The binder covered a mixed surface on its target, an ecdysteroid-regulated 16 kDa protein-like protein from Staphylinoidea. Valine-rich strands and a loop methionine formed a hydrophobic patch, beside loops bearing lysines and arginines. The starting design, a 69-residue minibinder, laid two helices across this surface. All structures and binding effects described here were predicted by computation, and none was measured.

Target sequence: MNSSAYLVFAILAIAQLGFCDEVNYKDCGSAIGSVNKVSVSGCNKDMSRCILKRNTNATVDIEFVANENSNALKSVVHGVVMDVPVPFDLPNDNACSNSGIECPISSGSTYSYLATLPVLKKYPRVTVDIKWELKKDGSDFVCILIPAKLQ

Starting binder sequence: SKEKRKEIIKIMIQILVDFVDEVDIKIEAALSDGGDPDDFDKLLDDIYEQAKFAYKMIRPLAKKLDEDQ

## Variant 1: I11V and D18N

The changes I11V and D18N, both in helix 1, ranked about level with the start, which remained the running best. Val11 kept contact with target Met82 but no longer reached Val81. Asn18 gave up the aspartate's salt bridges to target Arg54 and Arg125 and hydrogen-bonded to the Arg125 backbone. Binder Glu22 picked up a salt bridge to Arg125, perhaps compensating.

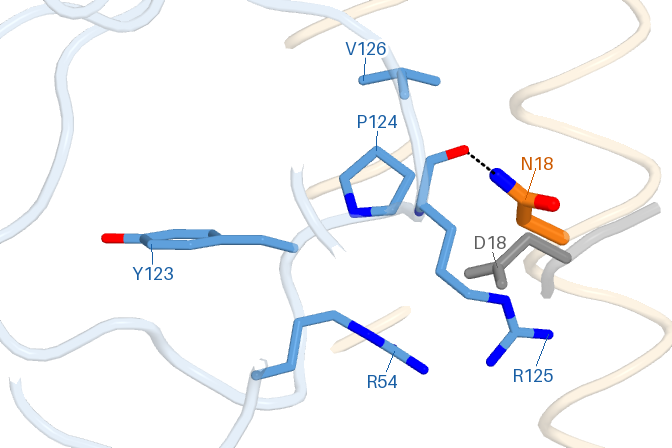
D18N near target Arg54 and Arg125, with the old side chain gray, the new one orange and target residues blue. These views use one predicted model apiece and draw its polar contacts as dashes; some don't hold up in repeat predictions, and the text doesn't count them.

## Variant 2: D18N

On its own, D18N left the ranking essentially unchanged and was not kept. The complex could not be modelled with confidence, so this was only tentative evidence that the binder could spare Asp18's salt bridges.

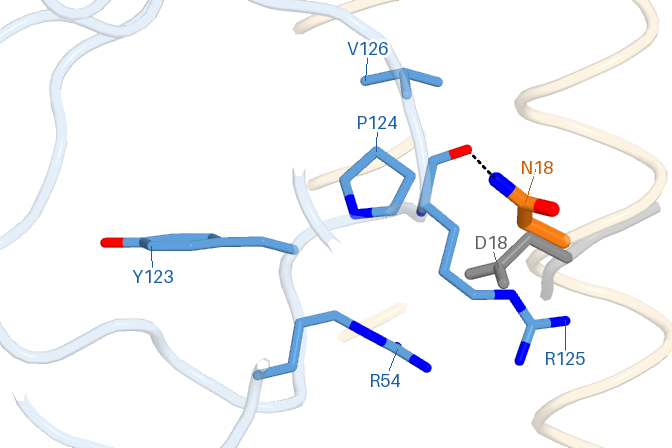
D18N with target Arg54, Pro124 and Arg125.

## Variant 3: D18W and E49Q

Together, D18W and E49Q were computed to be unfavorable. Binder Asp18 had paired with the target's arginines, while Glu49, in helix 2, had only grazed target Lys122. Removing both acids beside a basic surface may have hurt, as may the tryptophan's bulk, but no reliable structure emerged to decide.

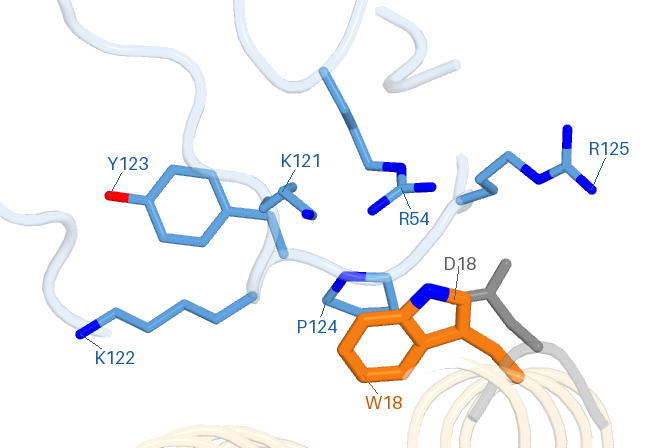
D18W with target Arg54, Lys122 and Arg125.

## Variant 4: P60L

P60L ranked higher and became the running best. In helix 2, Pro60 had rested on target Val84, whereas Leu60 lay against Val86. Binder Lys64 now reached Val84 and Lys4 formed a salt bridge with target Asp83, although Asp18 lost its bridge to target Arg54. Leucine probably suited these nonpolar strands, and replacing a proline may also have steadied the helix.

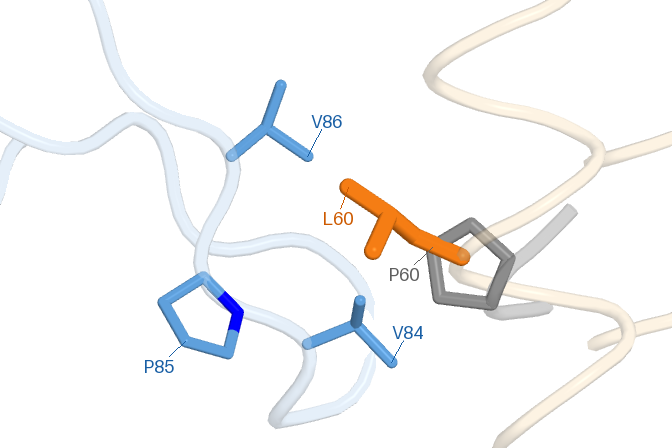
P60L with target Val84, Pro85 and Val86.

## Variant 5: I11V and E49D

The pair I11V and E49D was computed to be favorable, and both changes were carried forward. Val11 again held target Met82 and let go of Val81, which binder Met57 now touched. Binder Glu7 lost contact with Met82, and Asp49, like the glutamate, hardly met target Lys122. These small shifts did not explain the gain or show which change supplied it.

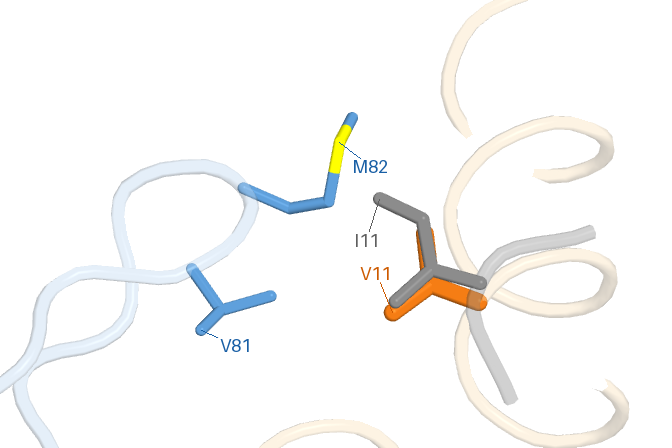
I11V with target Val81 and Met82.

## Variant 6: L61M

With L61M, the ranking barely moved, and leucine stayed. Leu61, late in helix 2, had packed against target Met82 and Val84. Methionine kept those contacts and extended to Val81, suggesting that either flexible nonpolar side chain could serve here.

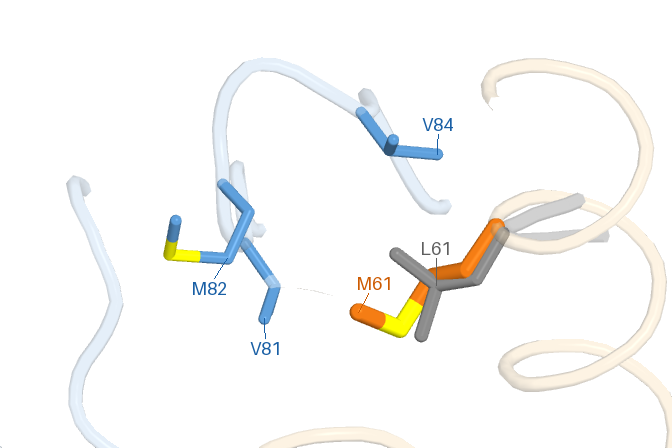
L61M with target Val81, Met82 and Val84.

## Variant 7: D18N and F53I

Combining D18N with F53I ranked far lower than the running best. The binder's Asp18 had engaged target Arg125, and its Phe53, in helix 2, had nestled among target Val86, Phe88, Lys122, Tyr123 and Pro124. The new complex had no dependable model. Since D18N alone had been neutral in an earlier background, suspicion fell on the loss of the ring.

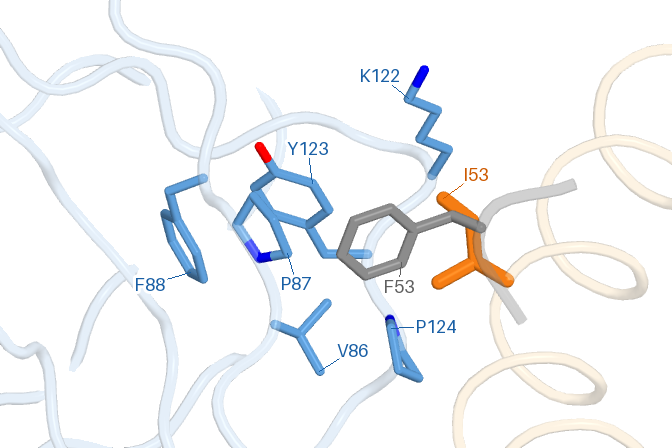
F53I with target Val86, Phe88, Tyr123 and Pro124.

## Variant 8: D49W and L61I

D49W with L61I ranked lower. Trp49 made as little contact with target Lys122 as the aspartate had. Ile61 kept target Val84 but traded Met82 for Val81, and binder Ile15 gained target Val126. The cost could have come from losing an acid near the lysine or from the altered packing at binder position 61.

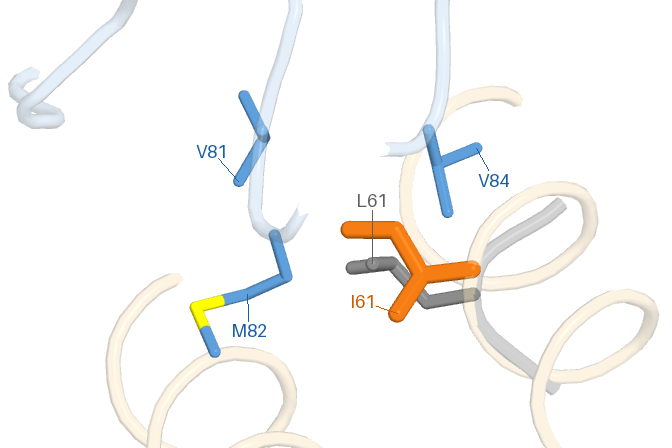
L61I with target Val81, Met82 and Val84.

## Variant 9: A54Q

A54Q was computed to be favorable and joined the running best. The binder's Ala54, in helix 2, had made no consistent contact. Glutamine was long enough to hydrogen-bond to the backbone of target Lys122 and lie against Pro124, which plausibly anchored the helix to that loop. Binder Ile15 also gained target Val126, and Leu61 gained Val81.

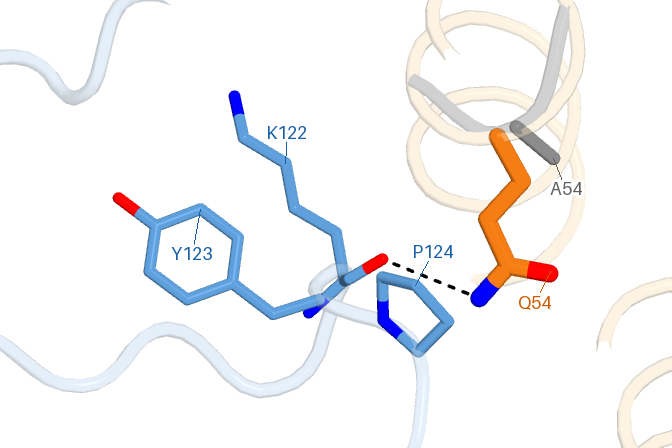
A54Q with target Lys122, Tyr123 and Pro124.

## Variant 10: F53L

The single change F53L ranked far lower. Leucine retained target Lys122 and Tyr123 but lost the ring's contacts with Val86, Phe88 and Pro124. The binder also lost Gln54's hydrogen bond, a salt bridge from Asp49 to Lys122, and Leu61's contact with Val81. A broad, flat ring apparently spanned the space between strand and loop as leucine could not.

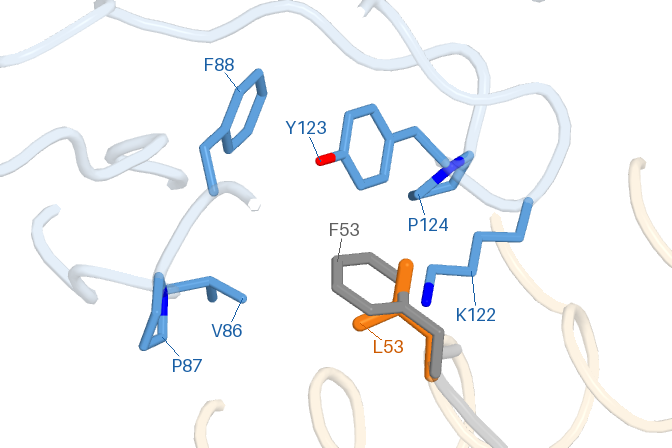
F53L with target Val86, Phe88, Lys122, Tyr123 and Pro124.

## Variant 11: E22S and L60Y

Made together, E22S and L60Y were computed to be unfavorable. In helix 1, Glu22 had formed salt bridges with target Arg54 and Arg125, whereas serine scarcely reached Arg54. Tyr60 packed on target Val84, Val86 and Pro87, where leucine had by then sat only loosely. Binder Asp18 regained its bridge to target Arg54. The added contacts may not have repaid the loss of Glu22, though neither change was tested alone.

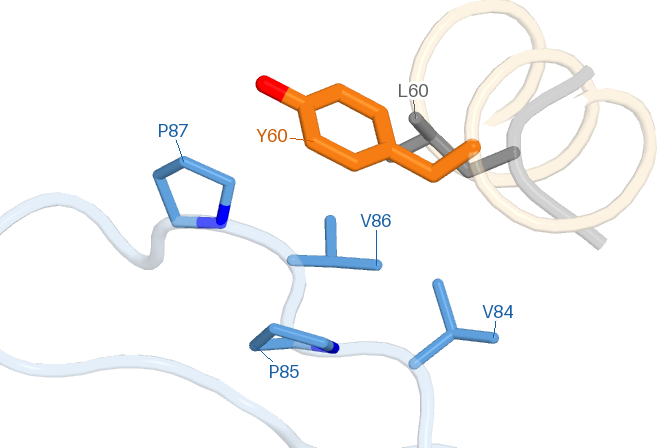
L60Y with target Val84, Val86 and Pro87.

## Variant 12: E22Q and F53M

The variant carrying E22Q and F53M ranked far lower. Gln22 replaced the glutamate's salt bridges with a hydrogen bond to target Arg54. Met53, like leucine before it, held only target Lys122 and Tyr123, and binder Met57 and Leu61 both slipped off target Val81. The resemblance to F53L implicated the missing ring, although the lost charge may have contributed.

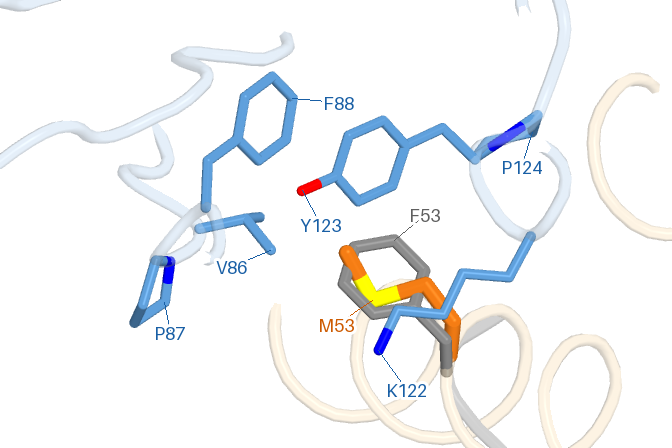
F53M with target Val86, Phe88, Lys122, Tyr123 and Pro124.

## Variant 13: K4R and E22L

K4R plus E22L ranked below the running best. Arg4, early in helix 1, preserved the salt bridge to target Asp83 and added packing and a backbone hydrogen bond with Met82. Leu22 lay against target Arg54 and Arg125 but could not pair with their charges, which seemed the likelier liability. Binder Ile15 also lost target Val126, and Met57 lost Val81.

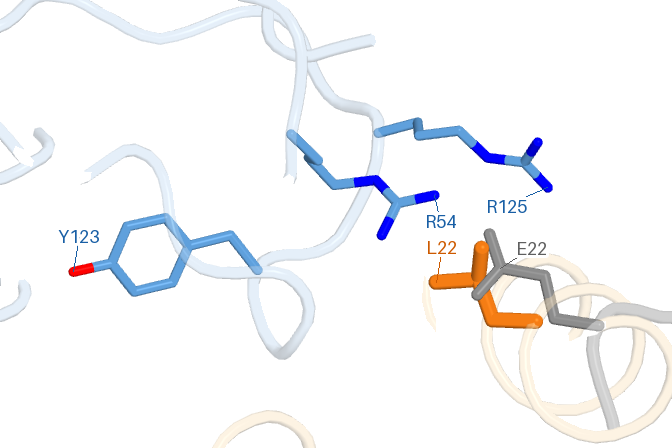
E22L with target Arg54, Tyr123 and Arg125.

## Variant 14: E22K and L61E

E22K and L61E were jointly computed to be strongly unfavorable. No trustworthy placement was found, but both were chemically suspect. Lys22 would put a positive charge beside the target's Arg54 and Arg125, and Glu61 a negative one where leucine had covered its nonpolar Val81, Met82 and Val84.

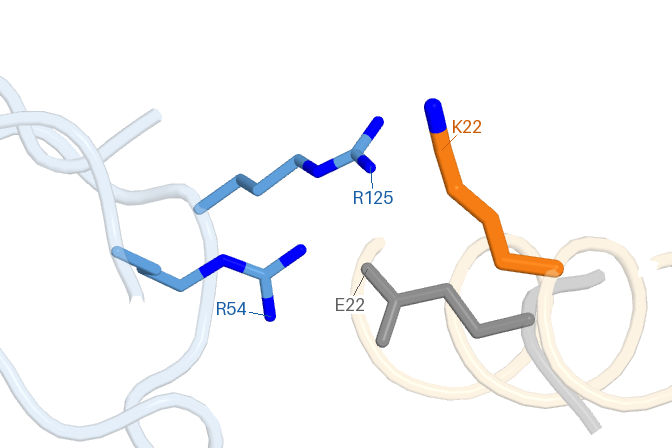
E22K near target Arg54 and Arg125, with the variant superimposed on the earlier design's pose.

## Variant 15: D18E

D18E made no appreciable difference to the ranking and was set aside. Binder Asp18 by now only brushed target Arg125, and the longer glutamate did no more.

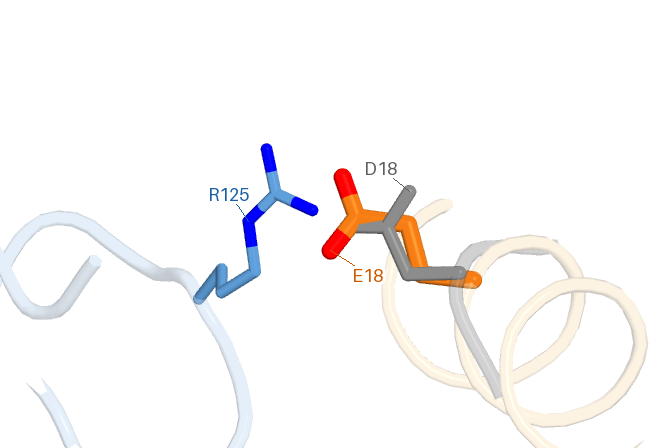
D18E with target Arg125.

## Variant 16: K4N

K4N ranked about even with the running best, so lysine remained. Asn4 lost the salt bridge to target Asp83 and just skimmed Met82. That ion pair, at the edge of the interface, apparently added little to predicted binding.

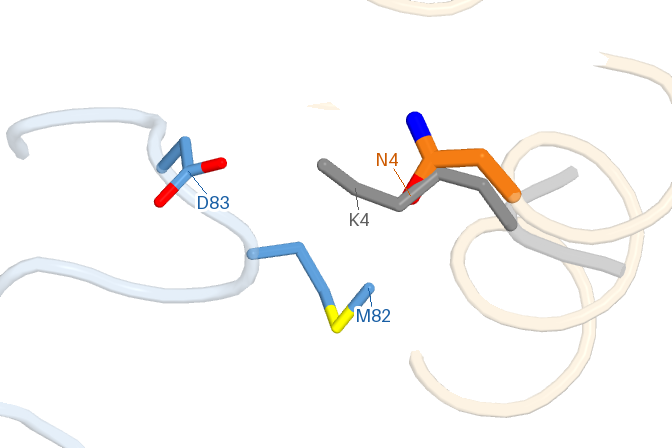
K4N with target Met82 and Asp83.

## Variant 17: M57V and Q69L

M57V with Q69L ranked higher, and both were kept. In helix 2, Met57 had touched target Val81, Val86 and Pro124, while the smaller valine touched only Val86. Neither glutamine nor leucine at the binder's C-terminal position 69 made steady contact. The contacts did not account for the improvement, and neither change could be credited alone.

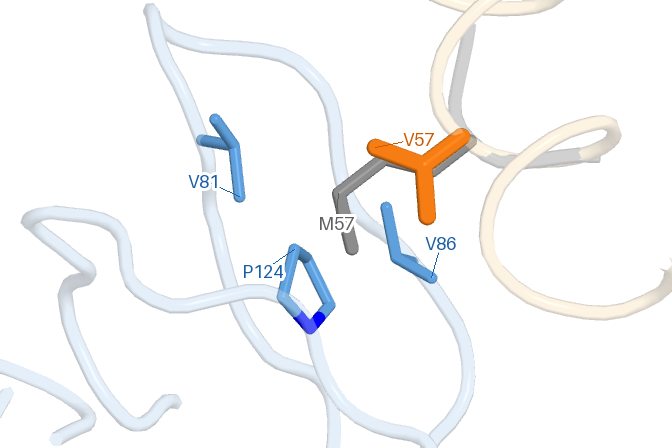
M57V with target Val81, Val86 and Pro124.

## The resulting design

The best design overall carried I11V, E49D, A54Q, M57V, P60L and Q69L. It ranked far higher than the start, and its interface was predicted with confidence.

Final binder sequence: SKEKRKEIIKVMIQILVDFVDEVDIKIEAALSDGGDPDDFDKLLDDIYDQAKFQYKVIRLLAKKLDEDL

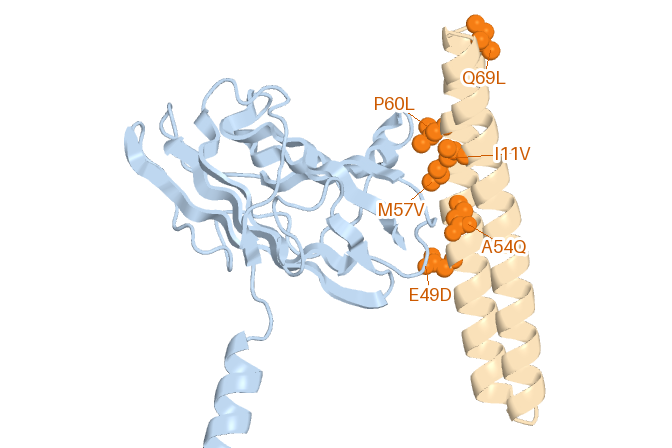
The whole final complex, with the target pale blue, the binder pale orange and side chains that differ from the start as orange spheres.

## What the target wants

The predictions most clearly favored phenylalanine at binder position 53, seated among target Val86, Phe88 and Lys122 to Pro124. Beside it they favored Gln54, a polar side chain long enough to reach the target's Lys122 backbone.

Across the hydrophobic patch, the favored binder side chains were aliphatic: Ile8 and Val11 on target Met82, Val57 on Val86, Leu60 on Val84, and leucine or methionine at position 61 over Val81, Met82 and Val84. Binder Ile15 similarly covered target Pro124 and Val126.

Facing the basic loops, the predictions favored an acid at binder position 22, paired with target Arg54, though Glu22 was only ever replaced alongside another change. Binder Asp46 paired with target Lys121 but was never varied. Binder positions 4 and 18 tolerated modest polar substitutions.

The computed results argued most strongly against replacing the binder's Phe53 with an aliphatic side chain. Less directly, they argued against neutralizing or reversing its Glu22, placing a charge on the hydrophobic patch, or putting tryptophan at its positions 18 and 49.